# Designing a minibinder against a bacterial tRNA methyltransferase

The target is a bacterial tRNA (guanine-N(1)-)-methyltransferase, an enzyme that methylates a guanine in tRNA.

Target sequence: MTWHVNILTLFPDMFPGCLGQSLSGKALEKGIWSFKTVNIRDFGEGVHKSVDDTPYGGGAGMVMRADVIEKALLSLDAPGSRKIYLSPRGKPLTQKLAQELSETPEITLLCGRYEGVDQRLLDAHDLEEISIGDYVLSGGEPAALILMDACIRLLPGVLGNMETPVEESFTENRLEYPHYTRPAKWTAADGKTWEVPAVLQSGDHAKIKAWRAEQSENITKARRPDLLTTEATEKKKRNTEY

Starting binder, 77 residues in two helices: MSEYKKKLRKRLLEIYKVLYAIQKALIQLIDELEEEAAESGGEEKEEIEKDIKELREIKKVVRDAKFAVANMYRALK

Predicted structure:
């Protein structure tokens, strides 16, 4: 079974980019996932292949034209694909949403440039807006690569051990516990010696598990207390829907 | 593309949309039962978890069918 992503972009050569390497690159070679780019410029107007214009209502910058993008979108002949616009206005890409997208056989990603895309294109074709964080990028292509990476690693056969327990960040709304490896004592460049926590060298797996859970809880409280608040809010919302 | 393949692609797209809707319904049902299990205990929780396990197997079958139909649709041109 192949997970397929269509990409509408002004910069097709950015793909597969980093995804052509390592485990995602191997998965591409094996046909676990596949992609197709459509260069939006090819559908531009006139001899200059114009794709943008000034915004109605004034303002700085340019906006990508709905008619140009629509031609590129329809050229895919993928009417059943789930259509996504990468935008800081979108709902957050969460681990849960990445799982949903990884279970959707065909998706279409629209990568914007300039100030963005004409709203009518998004409305007419029911594009979902998805954000990879609360910041603005020069274009949607880096965000598309992030979304693709988050999905591809979830596909069967991409990671080496499909039965490995999930201990990664954002599982159970907790940040991952800290990791240590050899050597047991490390002398840093400033001459200070740092040791691996004794519990991790104890061989007592029950104590190790408890320590890791405590670390995860403490780190989450310190760095991302919003993950704990979000969990409580979701539980409260479900309890009030009766 | 031949007329036969045009008709087949149209029918496959229709089948895909139904499978997609079924999987969405299963995801929603599983989410609801997981919430109920988290608020339950003992024998009741164990019973709900058994039902969740069965629903996840059904969802996997629907997911695999959805991928197969989507892949067949894309292979036709």
């Amino acid at each position: 079974m192949t997970w397929h992503v269509n990409i509408l972009t002004l910069f097709p050569d950015m793909f597969p980019g980093c995804l052509g390497q390592s485990l995602s690159g191997k998965a591409l070679e094996k046909g676990i996932w596949s992609f197709k780019t459509v260069n939006i410029r090819d559908f531009g107007e006139g001899v200059h292949k114009s794709v943008d214009d000034t915004p109605y209502g004034g303002g700085a910058g340019m906006v990508m034209r709905a008619d140009v993008i629509e031609k590129a979108l329809l050229s895919l002949d993928a009417p059943g694909s789930r259509k996504i616009y990468l935008s800081p206005r979108g709902k957050p890409l969460t681990q849960k949403l990445a799982q949903e997208l990884s279970e959707t056989p065909e998706i279409t990603l629209l990568c914007g440039r300039y100030e963005g895309v004409d709203q009518r294109l998004l409305d007419a074709h029911d594009l979902e807006e998805i954000s990879i964080g609360d910041y603005v990028l020069s274009g949607g292509e880096p965000a598309a690569l992030i979304l693709m990476d988050a999905c591809i690693r979830l596909l069967p056969g991409v990671l080496g051990n499909m039965e490995t327990p999930v201990e990664e960040s954002f599982t159970e709304n907790r940040l991952e516990y800290p990791h240590y490896t050899r050597p047991a004592k490390w002398t840093a460049a400033d001459g200070k010696t740092w040791e691996v926590p004794a519990v991790l060298q104890s061989g007592d797996h029950a104590k190790i598990k408890a320590w890791r859970a405590e670390q995860s809880e403490n780190i989450t409280k310190a760095r991302r207390p919003d993950l704990l608040t979000t969990e409580a809010t979701e539980k409260k919302k479900r309890n009030t829907e009766y | 593309m031949s007329e036969y393949k045009k008709k087949l692609r149209k029918r496959l797209l229709e089948i895909y949309k139904v499978l997609y809707a079924i999987q969405k319904a299963l995801i929603q049902l599983i989410d609801e039962l997981e919430e109920e299990a988290a608020e339950s205990g003992g024998e009741e929780k164990e019973e709900i978890e058994k039902d969740i396990k069965e629903l996840r197997e059904i969802k996997k079958v629907v997911r695999d069918a959805k991928f197969a139909v989507a892949n067949m649709y894309r292979a036709l041109k």

The site includes the target's N-terminus, the loop around Pro79 and the stretch from Lys96 to Glu106. Initially, binder Phe67 lies against target residues Met1 to Trp3 and Glu103 to Pro105, while salt bridges reach target Asp77, Lys96, Glu103 and Arg238.

All structures and outcomes here come from computational prediction rather than laboratory measurement. Substitutions are always in the binder, and each variant is compared with the parent, the best design so far.

## Around target Pro105 and the flanking helices

Variant 1. Binder Ala70 rests against target Pro105. What does the much larger side chain of Ala70Tyr do?

Result: It is predicted to stabilize the complex and is kept. Tyr70 contacts target Gly80, Pro105 and Glu106 and hydrogen-bonds to Glu106, which also gains a salt bridge from binder Arg74. The ring probably fills space that alanine leaves empty, outweighing lost contacts with target Pro79.

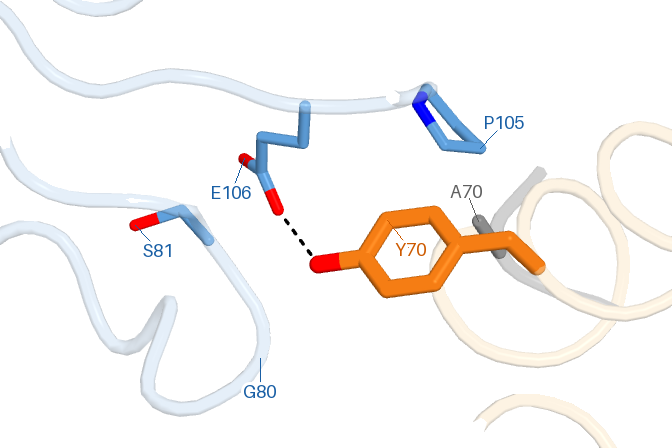
Ala70Tyr beside target Gly80, Pro105 and Glu106, with the old side chain gray, the new one orange and target residues blue. Dashes in these pictures mark polar contacts in a single prediction; a bond that most other predictions lack is treated as absent in the text.

Variant 2. Binder Ile27 grazes target Glu103, Lys53 has no lasting partner, and Lys77 hydrogen-bonds to the target backbone at Leu76 and Asp77. How do Ile27Trp, Lys53Ala and Lys77Arg fare together?

Result: The variant scores above the parent and replaces it. Trp27 lies across target Lys96, Gln99 and Glu100, while Arg77 holds target Asp77 and adds a salt bridge to Glu106. Either could explain the gain, but neither is tested alone.

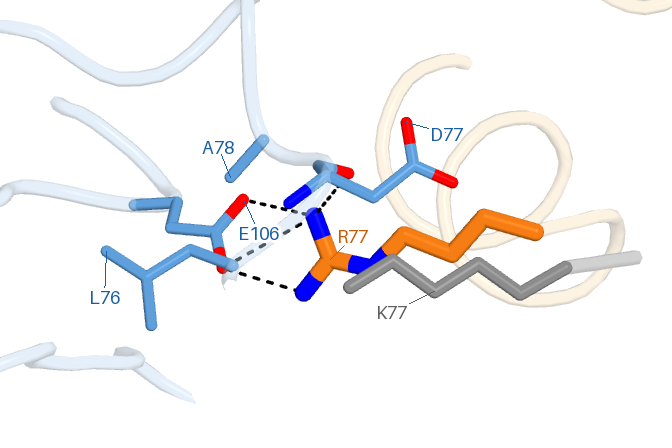
Lys77Arg with target Leu76, Asp77, Ala78 and Glu106.

Variant 3. Binder Glu35 touches target Lys235 and pairs with Arg238. Does shortening it through Glu35Asp matter?

Result: The substitution is predicted to be tolerated, with no clear gain, so Glu35 stays. Aspartate keeps both interactions, suggesting that these flexible basic partners accommodate either length.

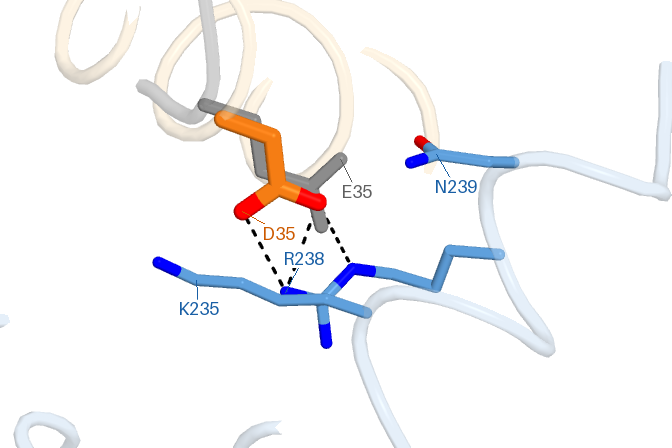
Glu35Asp near target Lys235, Arg238 and Asn239.

Variant 4. Binder Tyr70 meets target Gly80, Pro105 and Glu106. What follows from Tyr70Leu?

Result: It is predicted to be severely damaging and is discarded. The binder cannot be placed reliably, so there are no new contacts to interpret. Leucine lacks both the flat ring and the hydroxyl, which may matter, though this does not explain why the earlier alanine supports a defined complex.

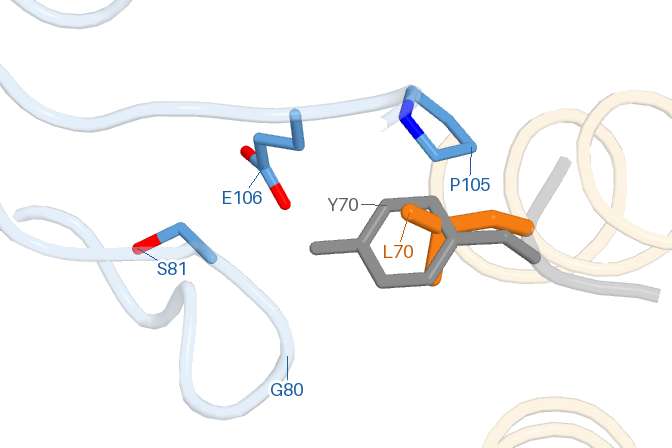
Tyr70Leu with target Gly80, Pro105 and Glu106.

Variant 5. Binder Glu32 makes no consistent contact with the target. What does Glu32Leu change?

Result: It scores level with the parent and is not adopted. Leu32 reaches target Arg238 and Tyr242, but these contacts near the chain's end apparently add little.

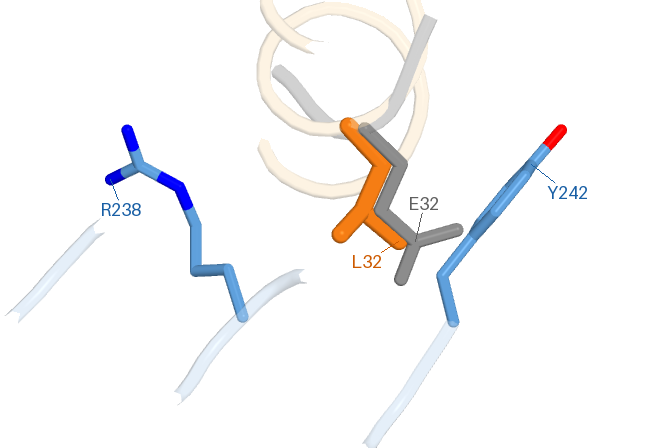
Glu32Leu beside target Arg238 and Tyr242.

## The target's N-terminus and proline-bearing loops

Variant 6. Binder Lys17, Lys45 and Lys60 lack regular partners, and Asp64 only brushes target Met1. What is the effect of Lys17Tyr, Lys45Arg, Lys60Phe and Asp64Asn?

Result: The set is favored by the calculation and carried forward. Phe60 settles against target Pro156, Glu163, Thr164 and Pro165, Asn64 rests on Met1, and Tyr17 skims Pro79 and Gly80. Prolines offer nonpolar faces to aromatic rings, making Phe60 a plausible contributor, although its share cannot be separated.

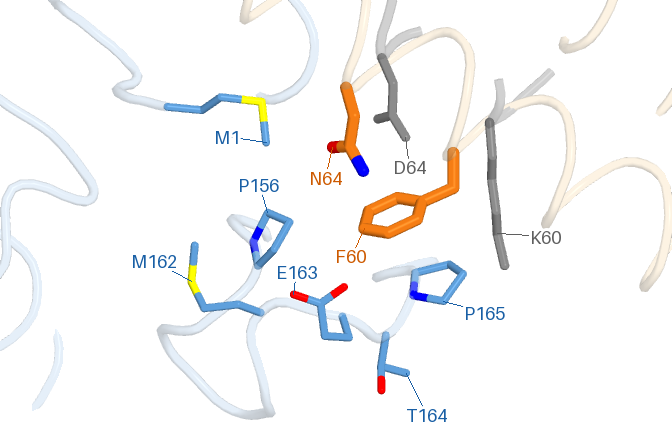
Lys60Phe and Asp64Asn with target Met1, Pro156 and Met162 to Pro165.

Variant 7. Binder Arg74 hydrogen-bonds to target His4 and forms a salt bridge with Glu106. How does Arg74His compare?

Result: It is inferior by the score, and arginine remains. His74 scarcely reaches either partner, probably because it is shorter and mostly uncharged. New contacts around target Pro79 do not compensate.

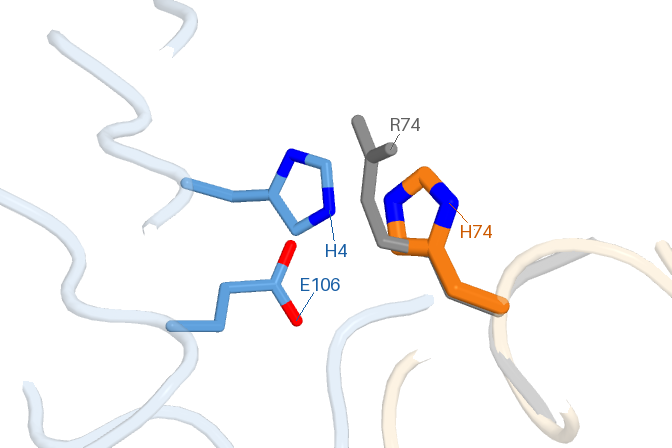
Arg74His beside target His4 and Glu106.

Variant 8. Binder Tyr17 skims the target's Pro79 loop, Gln23 hydrogen-bonds to target Glu103, and Tyr70 spans Gly80, Pro105 and Glu106. What happens with Tyr17Phe, Gln23Glu and Tyr70His?

Result: The variant scores far below the parent and is dropped. His70 loses target Gly80 and the hydrogen bond to Glu106, Phe17 finds no partner, and Glu23 puts negative charge beside target Glu103. Binder Glu35 and Arg74 also lose salt bridges. Repulsion and poorer packing may both contribute.

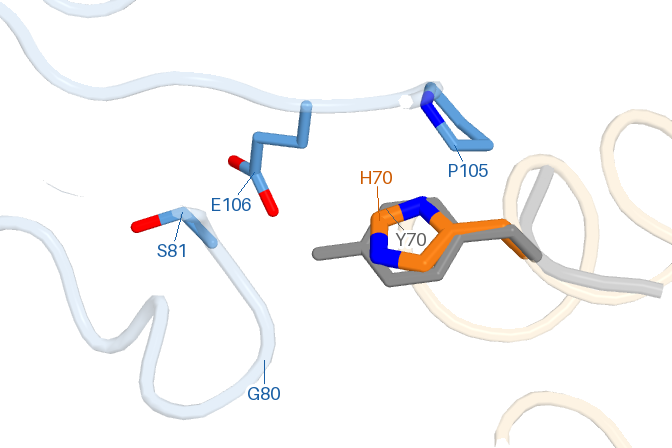
Tyr70His with target Gly80, Pro105 and Glu106.

Variant 9. Binder Asp31 pairs with target Lys96, Ala68 grazes Met1, Tyr73 grazes Pro79 and Gly80, and Tyr70 sits as before. How do Asp31Glu, Ala68Ser, Tyr70Asn and Tyr73Leu fare?

Result: Together they are predicted to destabilize the complex, and none is kept. Glu31 and Ser68 preserve the old contacts, but Leu73 loses touch and Asn70 retains only target Pro105. Reduced coverage at position 70 is a likely cause, though this variant does not isolate it.

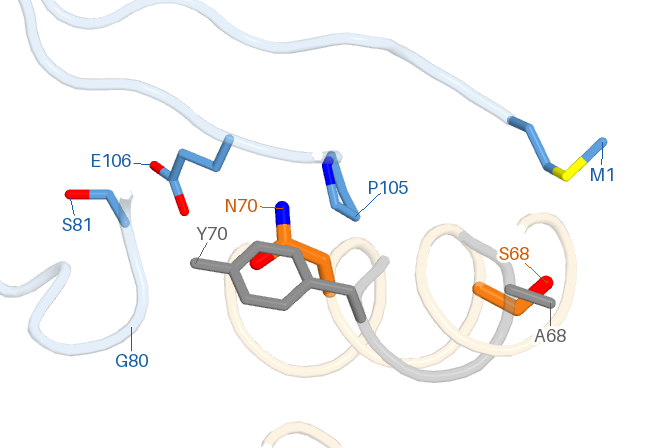
Tyr70Asn and Ala68Ser with target Met1, Gly80, Pro105 and Glu106.

## Target Glu103 and the surrounding rim

Variant 10. Binder Lys66 hydrogen-bonds to the backbone of target Glu103. What does Lys66Ser do?

Result: It is predicted to be advantageous and joins the parent. Ser66 only brushes target Pro105, but binder Gln23 switches to the Glu103 backbone and binder Trp27 gains a hydrogen bond to that glutamate while losing some packing. Removing the long lysine may let these neighbors settle differently.

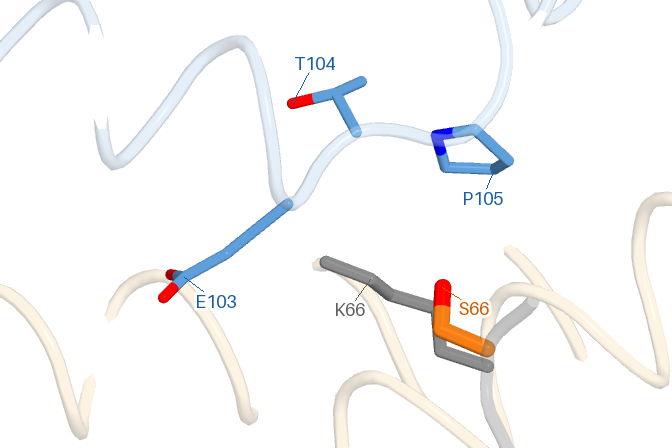
Lys66Ser near target Glu103, Thr104 and Pro105.

Variant 11. Binder Gln23 now bonds to the backbone of target Glu103. How does the nonpolar Gln23Met compare?

Result: It is superior by the score and is retained. Met23 lies against Glu103 without the hydrogen bond, perhaps because its flexible chain fits the carbon portion of the glutamate.

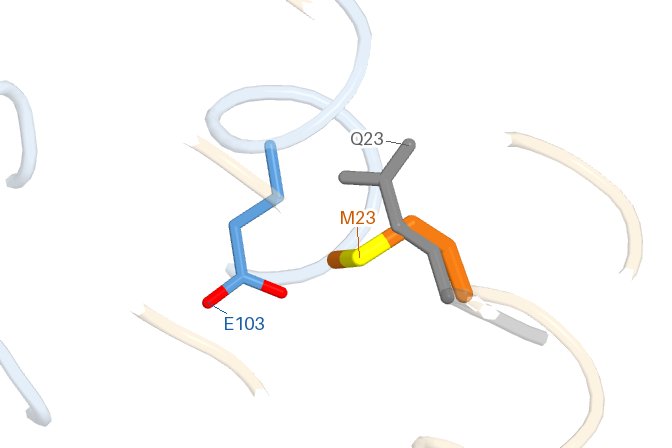
Gln23Met beside target Glu103.

Variant 12. Binder Met23 contacts target Glu103, Asp31 pairs with Lys96, and Phe60 covers the patch around Pro156 and Pro165. What comes of Met23Arg, Asp31Tyr and Phe60Thr?

Result: The calculation strongly disfavors them, so the parent stands. The binder shifts, and Arg23 forms a salt bridge with target Glu103, but Tyr31 hardly meets Lys96 and Thr60 leaves its patch uncovered. These losses probably outweigh the new charge pair.

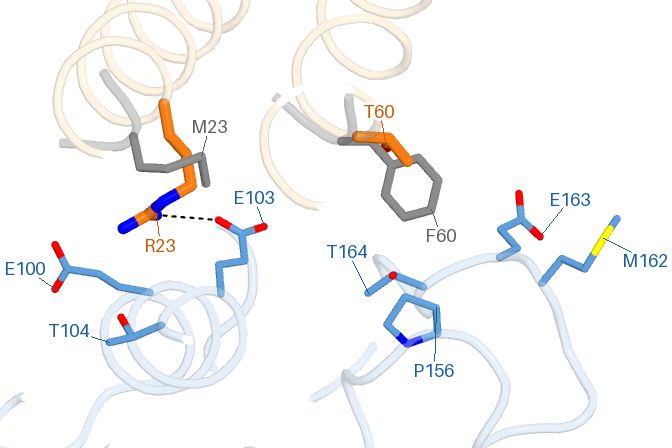
Phe60Thr and Met23Arg with target Glu100, Glu103, Pro156 and Met162 to Thr164.

Variant 13. Binder Tyr20 lightly touches target Arg82 and Thr104, Arg63 lies against Glu103 and Pro156, Ala68 grazes Met1, and Glu32 is unengaged. What about Tyr20Lys, Glu32Asp, Arg63Gln and Ala68Val?

Result: The combination is predicted to be highly damaging and is set aside. Gln63 keeps target Glu103 but loses Pro156, and the other new residues find no lasting partners. Binder Phe60 loses target Pro165, and Lys59 its salt bridge to target Glu167, suggesting a loosening along the second helix.

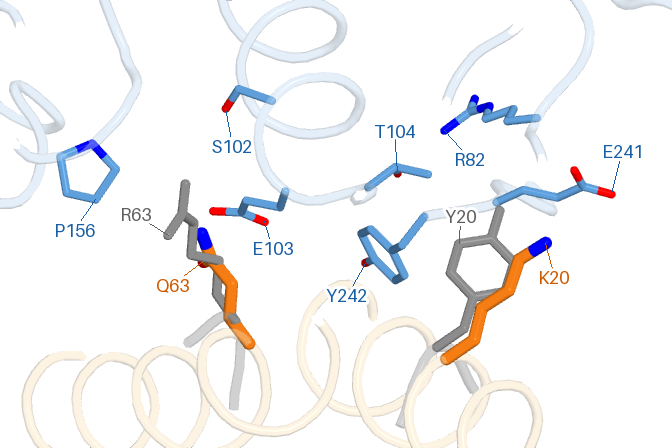
Arg63Gln and Tyr20Lys with target Arg82, Glu103, Thr104 and Pro156.

Variant 14. Binder Trp27 contacts target Glu100 and Glu103, Phe60 covers the proline patch, Asn71 hydrogen-bonds to target Thr2 and His4, and Glu36 is free. How do Trp27Ile, Glu36Ile, Phe60Lys and Asn71Asp score?

Result: They fall far below the parent and are rejected. Ile27 keeps only target Glu100, Asp71 loses the hydrogen bonds, and neither Ile36 nor Lys60 engages. Removing aromatic surface and hydrogen-bond donors together plausibly explains the drop.

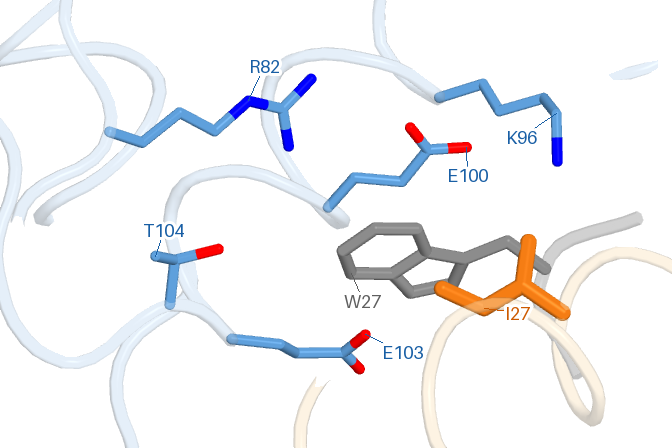
Trp27Ile with target Lys96, Glu100 and Glu103.

Variant 15. Binder Glu43 has no persistent target partner. Does reversing its charge with Glu43Lys matter?

Result: The substitution is predicted to be neutral, and the parent is unchanged. Lys43 also stays clear of the target, presumably too distant for its charge to count.

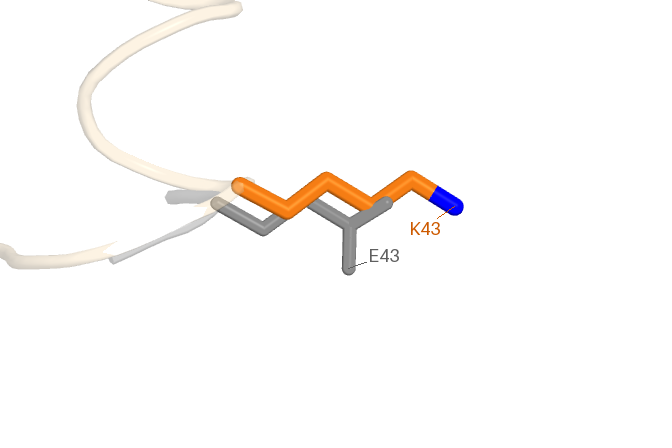
Glu43Lys, with no target residue near enough to draw.

## The whole interface

The best design is variant 11, which scores far above the start and has a confidently predicted interface. It carries Lys17Tyr, Gln23Met, Ile27Trp, Lys45Arg, Lys53Ala, Lys60Phe, Asp64Asn, Lys66Ser, Ala70Tyr and Lys77Arg.

Final sequence: MSEYKKKLRKRLLEIYYVLYAIMKALWQLIDELEEEAAESGGEEREEIEKDIAELREIKFVVRNASFAVYNMYRALR

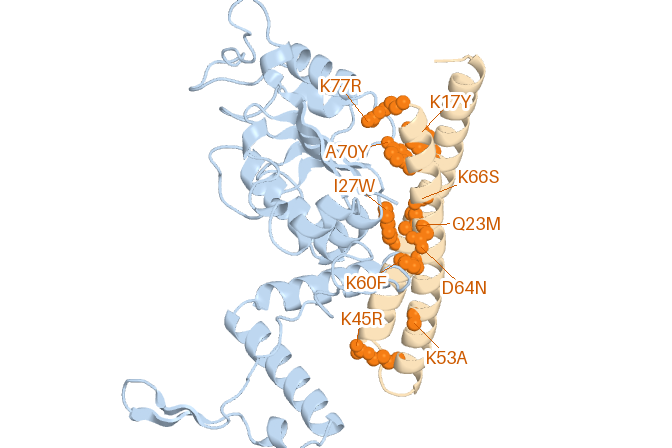
The final complex, with the target pale blue, the binder pale orange and side chains that differ from the start as orange spheres.

The predictions favor aromatic cover over the target's prolines, bordered by polar groups long enough to reach their partners. Single substitutions support binder Tyr70 against target Pro105 and Glu106, Arg74 reaching target His4 and Glu106, a small serine at 66, and methionine at 23 against target Glu103.

Binder Trp27 and Phe60 are supported only by combined substitutions, as are Arg63, Asn71 and an acid at 31 facing target Lys96. Binder Phe67 is central in the modelled interface but is never varied.

The calculations argue against replacing Tyr70 or shortening Arg74 and, less certainly, against removing the rings at 27 and 60 or placing an acid beside target Glu103. The substitutions tried at binder positions 32, 35 and 43 make little predicted difference, even when they add contacts.